Substitutions in a minibinder against a GRAM domain-containing protein

The target is a GRAM domain-containing protein from Paenibacillus pini.

Target sequence, possibly a single domain of the protein: MQMKTTGEILLTKPANLFRGMEAVGGKLKITGDRVIFNATRLNVQRDSLEIPMSDIQEVERRNTLRIVPNGITIKLRSGKEYRFVIKDRDQVIELIHNKIGK

Starting binder sequence: QDLIELMNDPEAIAEMGFTEFDRRFRDWVRRMEREGRLSKLSRQEKKLLAQVFYNRFMDAVEEVLEAQ

Every structure and binding outcome here is predicted, and nothing is measured.

The first candidate, M32A, is predicted to impair binding relative to the starting design. Position 32 lies in the binder's third helix, where neither methionine nor alanine keeps a contact with the target. The interface therefore offers no explanation, although the longer side chain may help support the binder's own fold. The starting design remains the current lead.

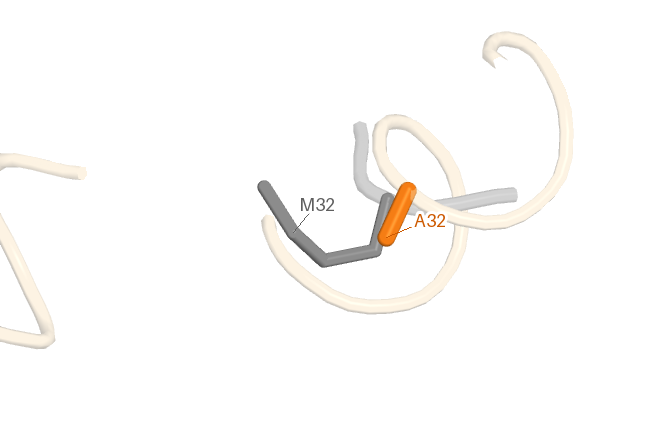
M32A, with the old side chain in gray and the new one in orange; target residues, blue in these close-ups, are too distant to appear here. Dashes in these pictures mark polar contacts in a single prediction; the description keeps to bonds found in a majority of the models.

M7Y/M32A also impairs predicted binding. In the binder's first helix, Y7 reaches target V85, whereas M7 has no lasting partner. Binder N8 trades its packing against target K87 for a hydrogen bond to target N70, and A32 still contributes no contact. Since M32A is unfavorable alone, this result says little about the tyrosine. Neither substitution is kept.

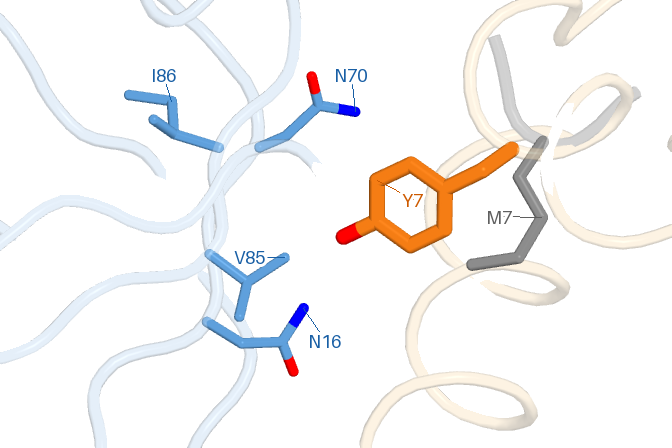
M7Y near target N16, N70, V85 and I86, with the old binder superimposed on the new pose.

M7Y/N8D/M58R is predicted to improve binding. Y7 lies against target P14 and K87 and hydrogen-bonds to target N16. In the adjoining binder loop, D8 keeps the asparagine's contact with target K87 and adds packing with P14 and a salt bridge to K13, despite the nearby negative charge of target D88. R58, in the fourth helix, only grazes target G25 and T40. Elsewhere, binder I4 meets target N70, the backbone of binder V52 bonds to target N16, and binder E63 pairs with target K27. The contacts point toward positions 7 and 8, but this candidate cannot apportion credit. All three substitutions enter the current lead.

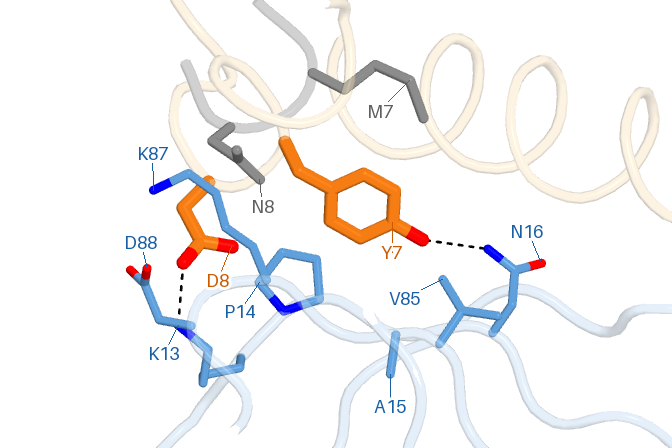
N8D and M7Y beside target K13, P14, N16, K87 and D88.

With G36N/K46L/K47R, predicted binding is essentially unchanged. Binder position 36 is in a loop, and positions 46 and 47 are in the fourth helix. None engages the target consistently before or after, which may be why even the loss of a charge at 46 is tolerated. The current lead stays.

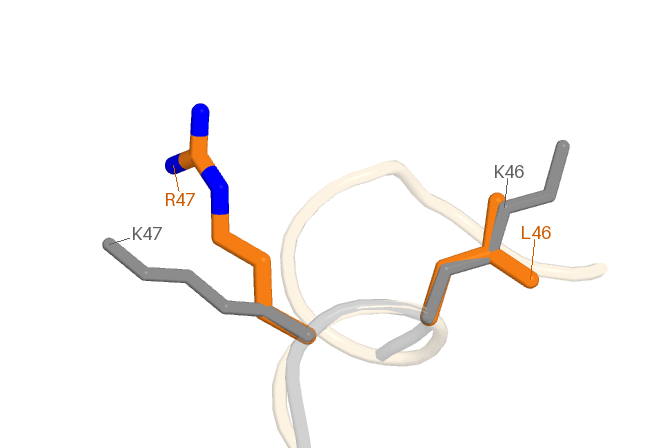
K47R and K46L, with no target residue near enough to show.

L38I leaves predicted binding about where it is. In this binder loop, leucine only brushes target I67, while isoleucine settles against it. The side chains have the same size and similar hydrophobicity, and the fuller contact brings no evident benefit. L38 is retained.

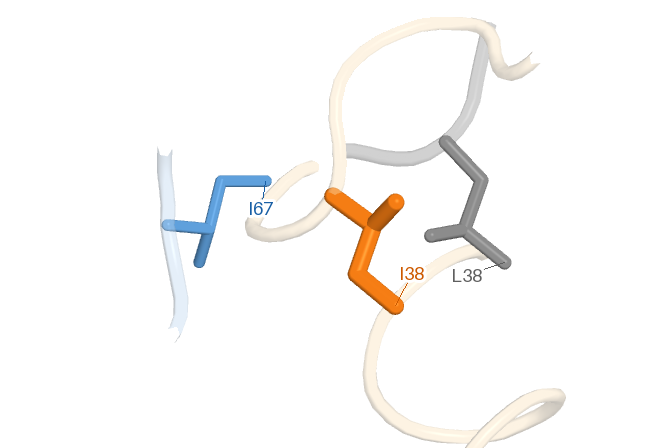
L38I next to target I67.

Combining the two loop substitutions as G36N/L38I again makes no appreciable difference to predicted binding. I38 rests against target I67 as before, N36 finds no steady partner, and binder L48 loses its contact with target M21. These loop positions seem tolerant of the residues tried, and the pair is not carried forward.

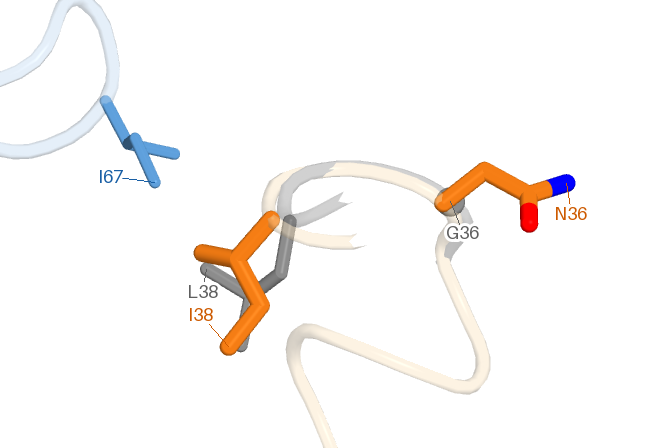
L38I and G36N, shown with target I67.

E45I is predicted to impair binding severely. E45, on the binder's fourth helix, lies against target L65 and forms a salt bridge with target R66. With isoleucine, the binder cannot be placed reliably on the target, so there are no new contacts to read. Glutamate probably suits this site because it offers both a short hydrocarbon stretch for the leucine and a charge for the arginine, while isoleucine offers only hydrocarbon. The current lead keeps E45.

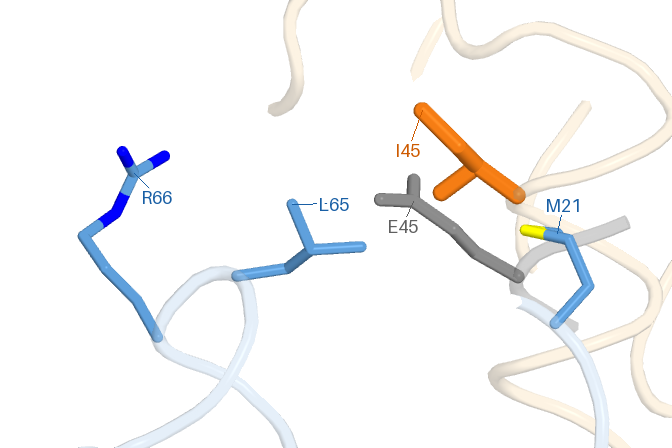
E45I with target M21, L65 and R66.

Reverting position 8 with D8N impairs predicted binding. Asparagine still touches target K87 but gives up the salt bridge to K13 and the packing with P14. Binder Y7 shifts from target P14 to V85, binder I4 moves from target N70 to P69, and binder E63 loses its pairing with target K27. This candidate isolates the value of aspartate. The two side chains are nearly the same shape, so attraction to the target's lysines likely outweighs repulsion from its D88. D8 stays.

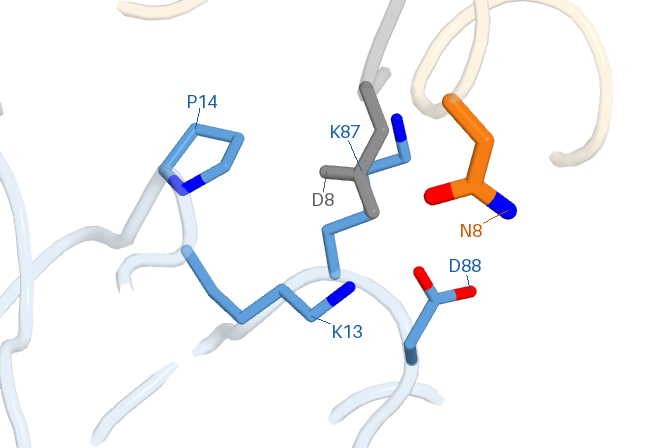
D8N among target K13, P14, K87 and D88.

For V52Y, the prediction is a large impairment of binding. V52 sits in the binder's fourth helix against target N16, F18 and V85, with its backbone hydrogen-bonded to N16. Tyrosine keeps those neighbors and also reaches target V68, but the backbone bond disappears. Binder I4 leaves target N70, while binder D59 gains contact with target G25. A plausible reading is that the ring is too bulky to let the helix seat properly, so touching more of the target does not help. Valine is kept.

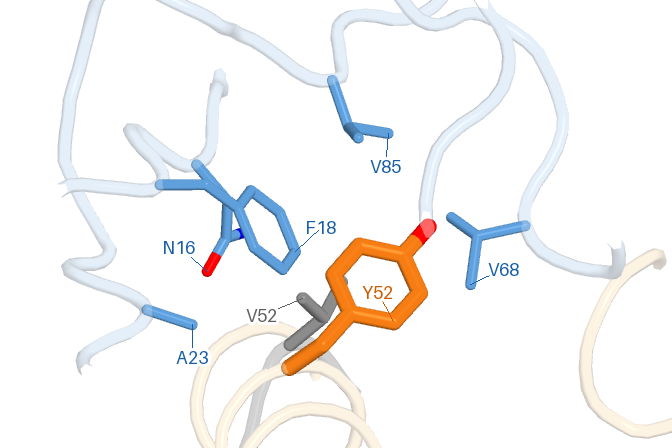
V52Y surrounded by target N16, F18, A23, V68 and V85.

Q44F/L48N/R58L is expected to impair binding greatly. All three sites are on the binder's fourth helix. In the current lead, Q44 touches target M21, L48 covers target F18, M21 and E22, and R58 skims target G25 and T40. The candidate yields no trustworthy bound arrangement. Placing a small polar asparagine against phenylalanine and methionine is a likely cost, but its effect cannot be separated from the other two. The set is dropped.

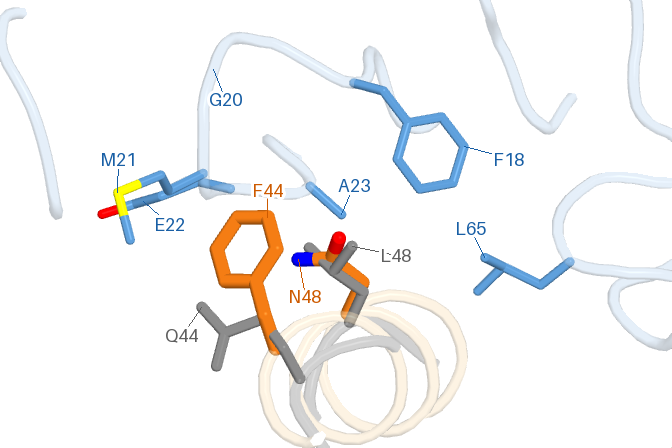
L48N and Q44F with target F18, M21, E22, A23 and L65.

E33R/S39E improves predicted binding. Neither position 33, in the binder's third helix, nor position 39, in the following loop, holds a target contact in either form. The only interface change is that binder N55 stops packing against target G25, so the contacts do not explain the gain. An effect on the binder's own charge pattern or conformation is possible. Both substitutions join the current lead.

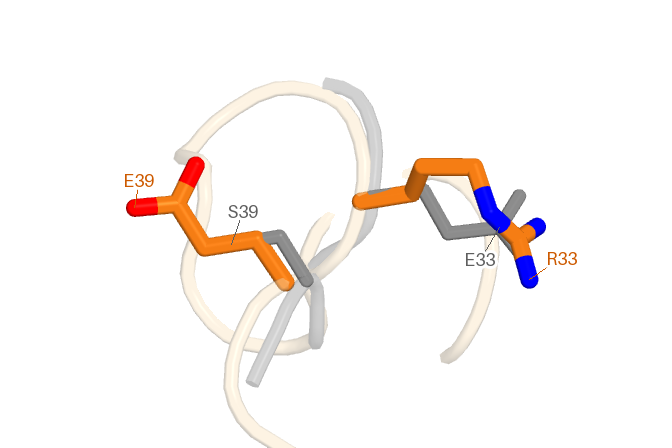
E33R and S39E, with no target residue within drawing range.

I4V/V52M is predicted to impair binding. I4 in the current lead rests on target V68, whereas the shorter valine makes only glancing contact with V68 and K87. M52 preserves the backbone bond to target N16 and the packing with N16 and V85, but exchanges target F18 for T64. Binder W28 and L41 both lose target I67. As with tyrosine, a larger residue at 52 may disturb the fit, though the smaller one at 4 could also contribute. Neither is adopted.

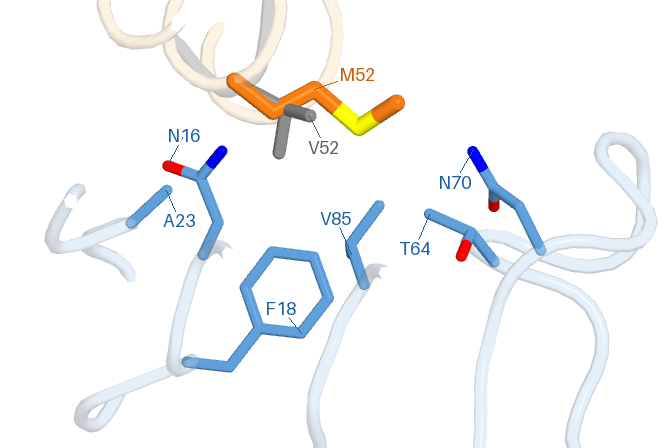
V52M near target N16, F18, T64 and V85.

The double reversion Y7M/D8N sharply impairs predicted binding. Methionine retains neither the tyrosine's packing with target P14 and K87 nor its hydrogen bond to target N16. Asparagine again loses target K13 and P14, keeping only K87, while binder N55 regains target G25. The penalty is larger than for D8N alone, which suggests that Y7 matters too, although the two candidates start from different leads. Y7 and D8 remain.

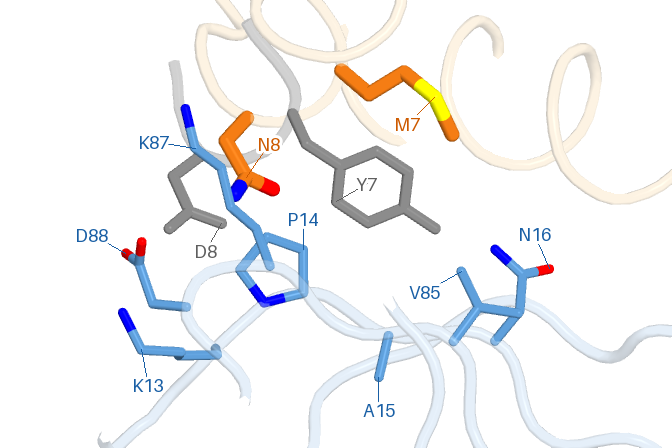
D8N and Y7M alongside target K13, P14, N16, K87 and D88.

R56M is predicted to improve binding. On the binder's fourth helix, arginine lies against target P14, while methionine only just reaches target N16. The gains appear on the first helix: Y7 gives up target K87 but now packs against target A15 and hydrogen-bonds to its backbone, and the backbone of binder E5 bonds to target K87. Removing the long, charged arginine may let the tyrosine settle more closely along the target strand, making the benefit indirect. M56 becomes part of the current lead.

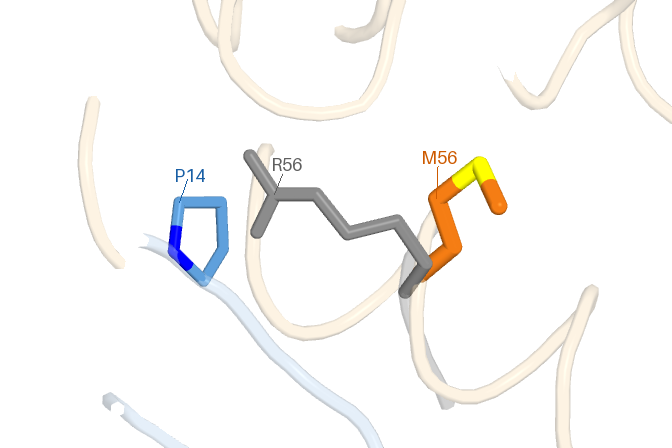
R56M beside target P14.

N55I brings a severe impairment in predicted binding. From the binder's fourth helix, N55 hydrogen-bonds to target N16 and to the backbone of target A23, and it lies against target G25. The isoleucine variant has no dependable docked position. An amide can both donate and accept hydrogen bonds, so a branched hydrocarbon here probably leaves polar groups on the target without partners. N55 is retained.

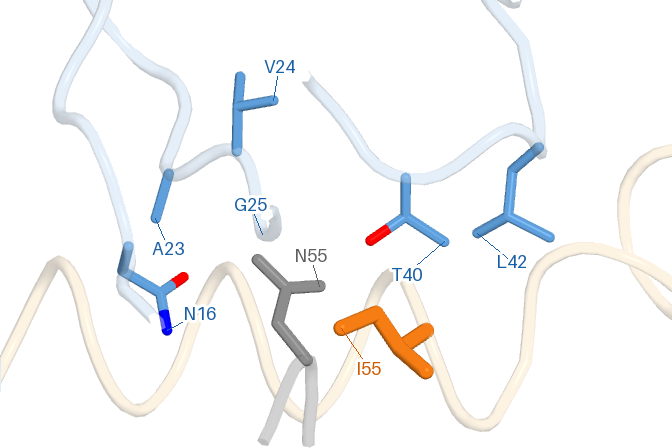
N55I, superimposed on the earlier design's pose, with target N16, A23, V24, G25, T40 and L42.

I4L/D8N/Q44A is predicted to impair binding by a wide margin. L4 keeps target P69 but loses N70. N8 forfeits the salt bridges that D8 now makes with target K13 and K87. Q44 packs against target M21 and bonds to its backbone, whereas alanine scarcely reaches it. The backbone bonds from binder E5 to target K87 and from binder V52 to target N16 also vanish, and binder K40 approaches the similarly charged target R66. D8N is unfavorable alone, and the other substitutions may add to its cost. The current lead is unchanged.

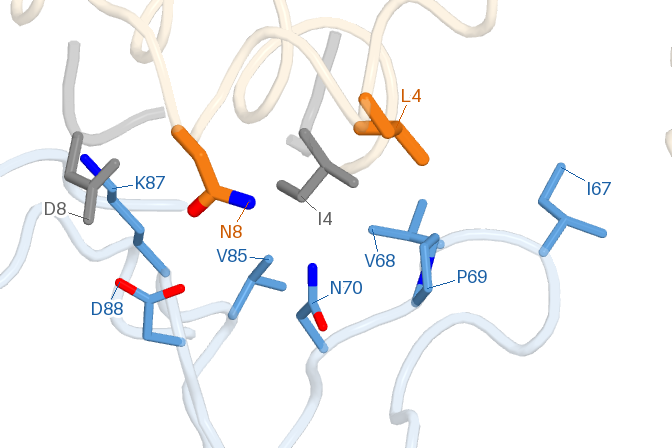
D8N and I4L with target P69, N70, V85, K87 and D88.

With Y7F/L41E/Q51Y, predicted binding is again heavily impaired, and no reliable complex emerges. In the current lead, Y7 hydrogen-bonds to target A15 and N16, loop residue L41 rests on target I67, and Q51 in the fourth helix bonds to the backbone of target A23. Each substitution has a plausible cost: phenylalanine lacks the hydroxyl, glutamate brings charge to a hydrophobic contact, and tyrosine replaces a flexible amide with a bulky ring. Which matters most is unresolved, and none is kept.

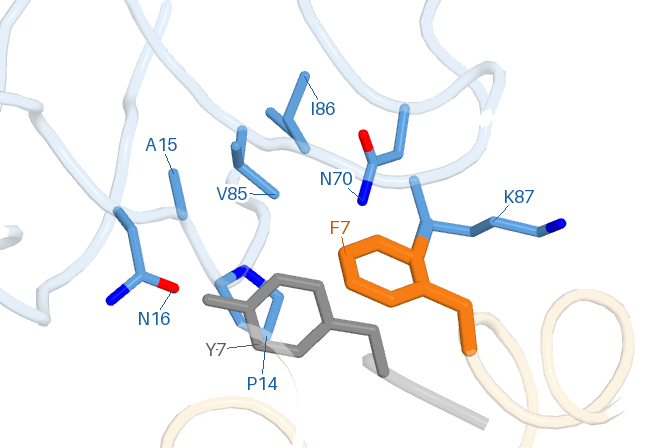
Y7F near target P14, A15, N16, V85 and I86.

Q51W/V52Y/D59T is also expected to impair binding strongly. These fourth-helix positions face the target's strands. Q51 bonds to the backbone of target A23, V52 fits against target N16, F18 and V85, and D59 hydrogen-bonds to target T40 and the backbone of target G26. The variant's placement is too uncertain to assign contacts. Because V52Y is very unfavorable by itself, the result gives no separate verdict on W51 or T59. The candidate is set aside.

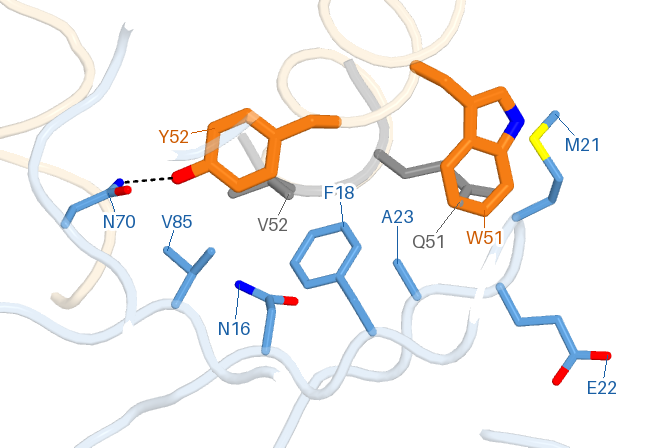
V52Y and Q51W with target N16, F18, M21, E22, A23 and V85.

I4M/E15K/K47R is predicted to improve binding. M4 keeps target N70 and reaches V85 in place of P69, perhaps helped by its flexible, unbranched side chain. Position 15, in the binder's second helix, remains without a steady contact, and R47 newly brushes target M21. Binder W28 gains target V68, binder R37 bonds to the backbone of target I67, and the backbone of binder K40 bonds to target R66. In exchange, binder Q44 loses its hydrogen bond to target M21, L48 its packing with that residue, and L49 its contact with target I67. No single substitution can be credited, and all three are carried forward.

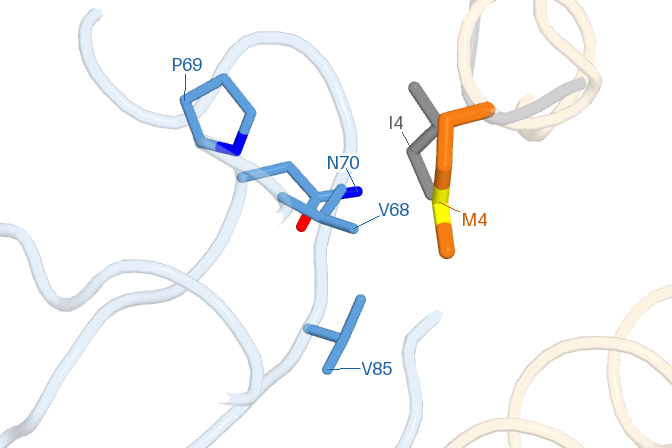
I4M beside target V68, P69, N70 and V85.

This candidate is the best design overall. It differs from the start by I4M/M7Y/N8D/E15K/E33R/S39E/K47R/R56M/M58R, its interface is modelled with confidence, and its predicted binding is greatly improved over that of the starting design.

Final binder sequence: QDLMELYDDPEAIAKMGFTEFDRRFRDWVRRMRREGRLEKLSRQEKRLLAQVFYNMFRDAVEEVLEAQ

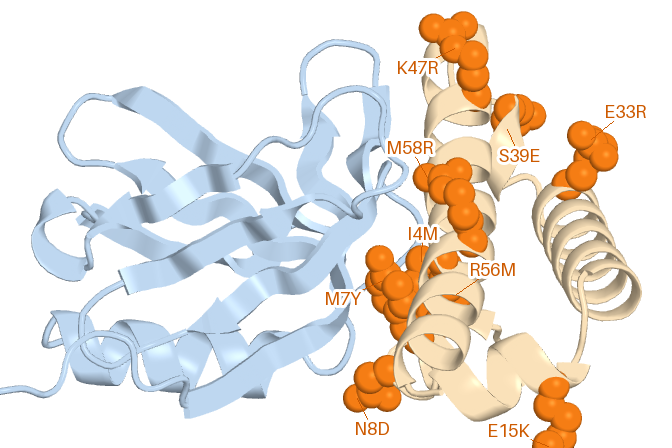
The final complex, with the target in pale blue, the binder in pale orange and the side chains that differ from the start as orange spheres.

The predictions favor a binder that lays its fourth helix against the target's strands with closely matched side chains. Single substitutions give the clearest support for glutamate at 45, beside target L65 and R66; a compact valine at 52, against target N16, F18 and V85; and asparagine at 55, bonding to target N16 and A23. Contacts also suggest keeping a hydrophobic L48 over target F18, Q44 against target M21, and the hydrogen-bonding Q51 and D59, though these are changed only in combination. At 56, methionine is preferred to arginine despite making little contact.

Near the binder's N-terminus, the predictions favor aspartate at 8, between target K13 and K87, and probably tyrosine at 7, with its ring and hydroxyl along target P14 to N16. In the best design, binder M4 meets target N70 and V85, the hydrophobic W28 and L41 cover the target loop from L65 to V68, and E63 pairs with target K27, but their individual contributions are untested.

The choices to avoid, by these predictions, are bulk at binder position 52, a hydrophobic residue such as isoleucine at 45 or 55, and loss of the negative charge at 8. Positions without a target contact also need care, since alanine at 32 impairs predicted binding with no visible change at the interface.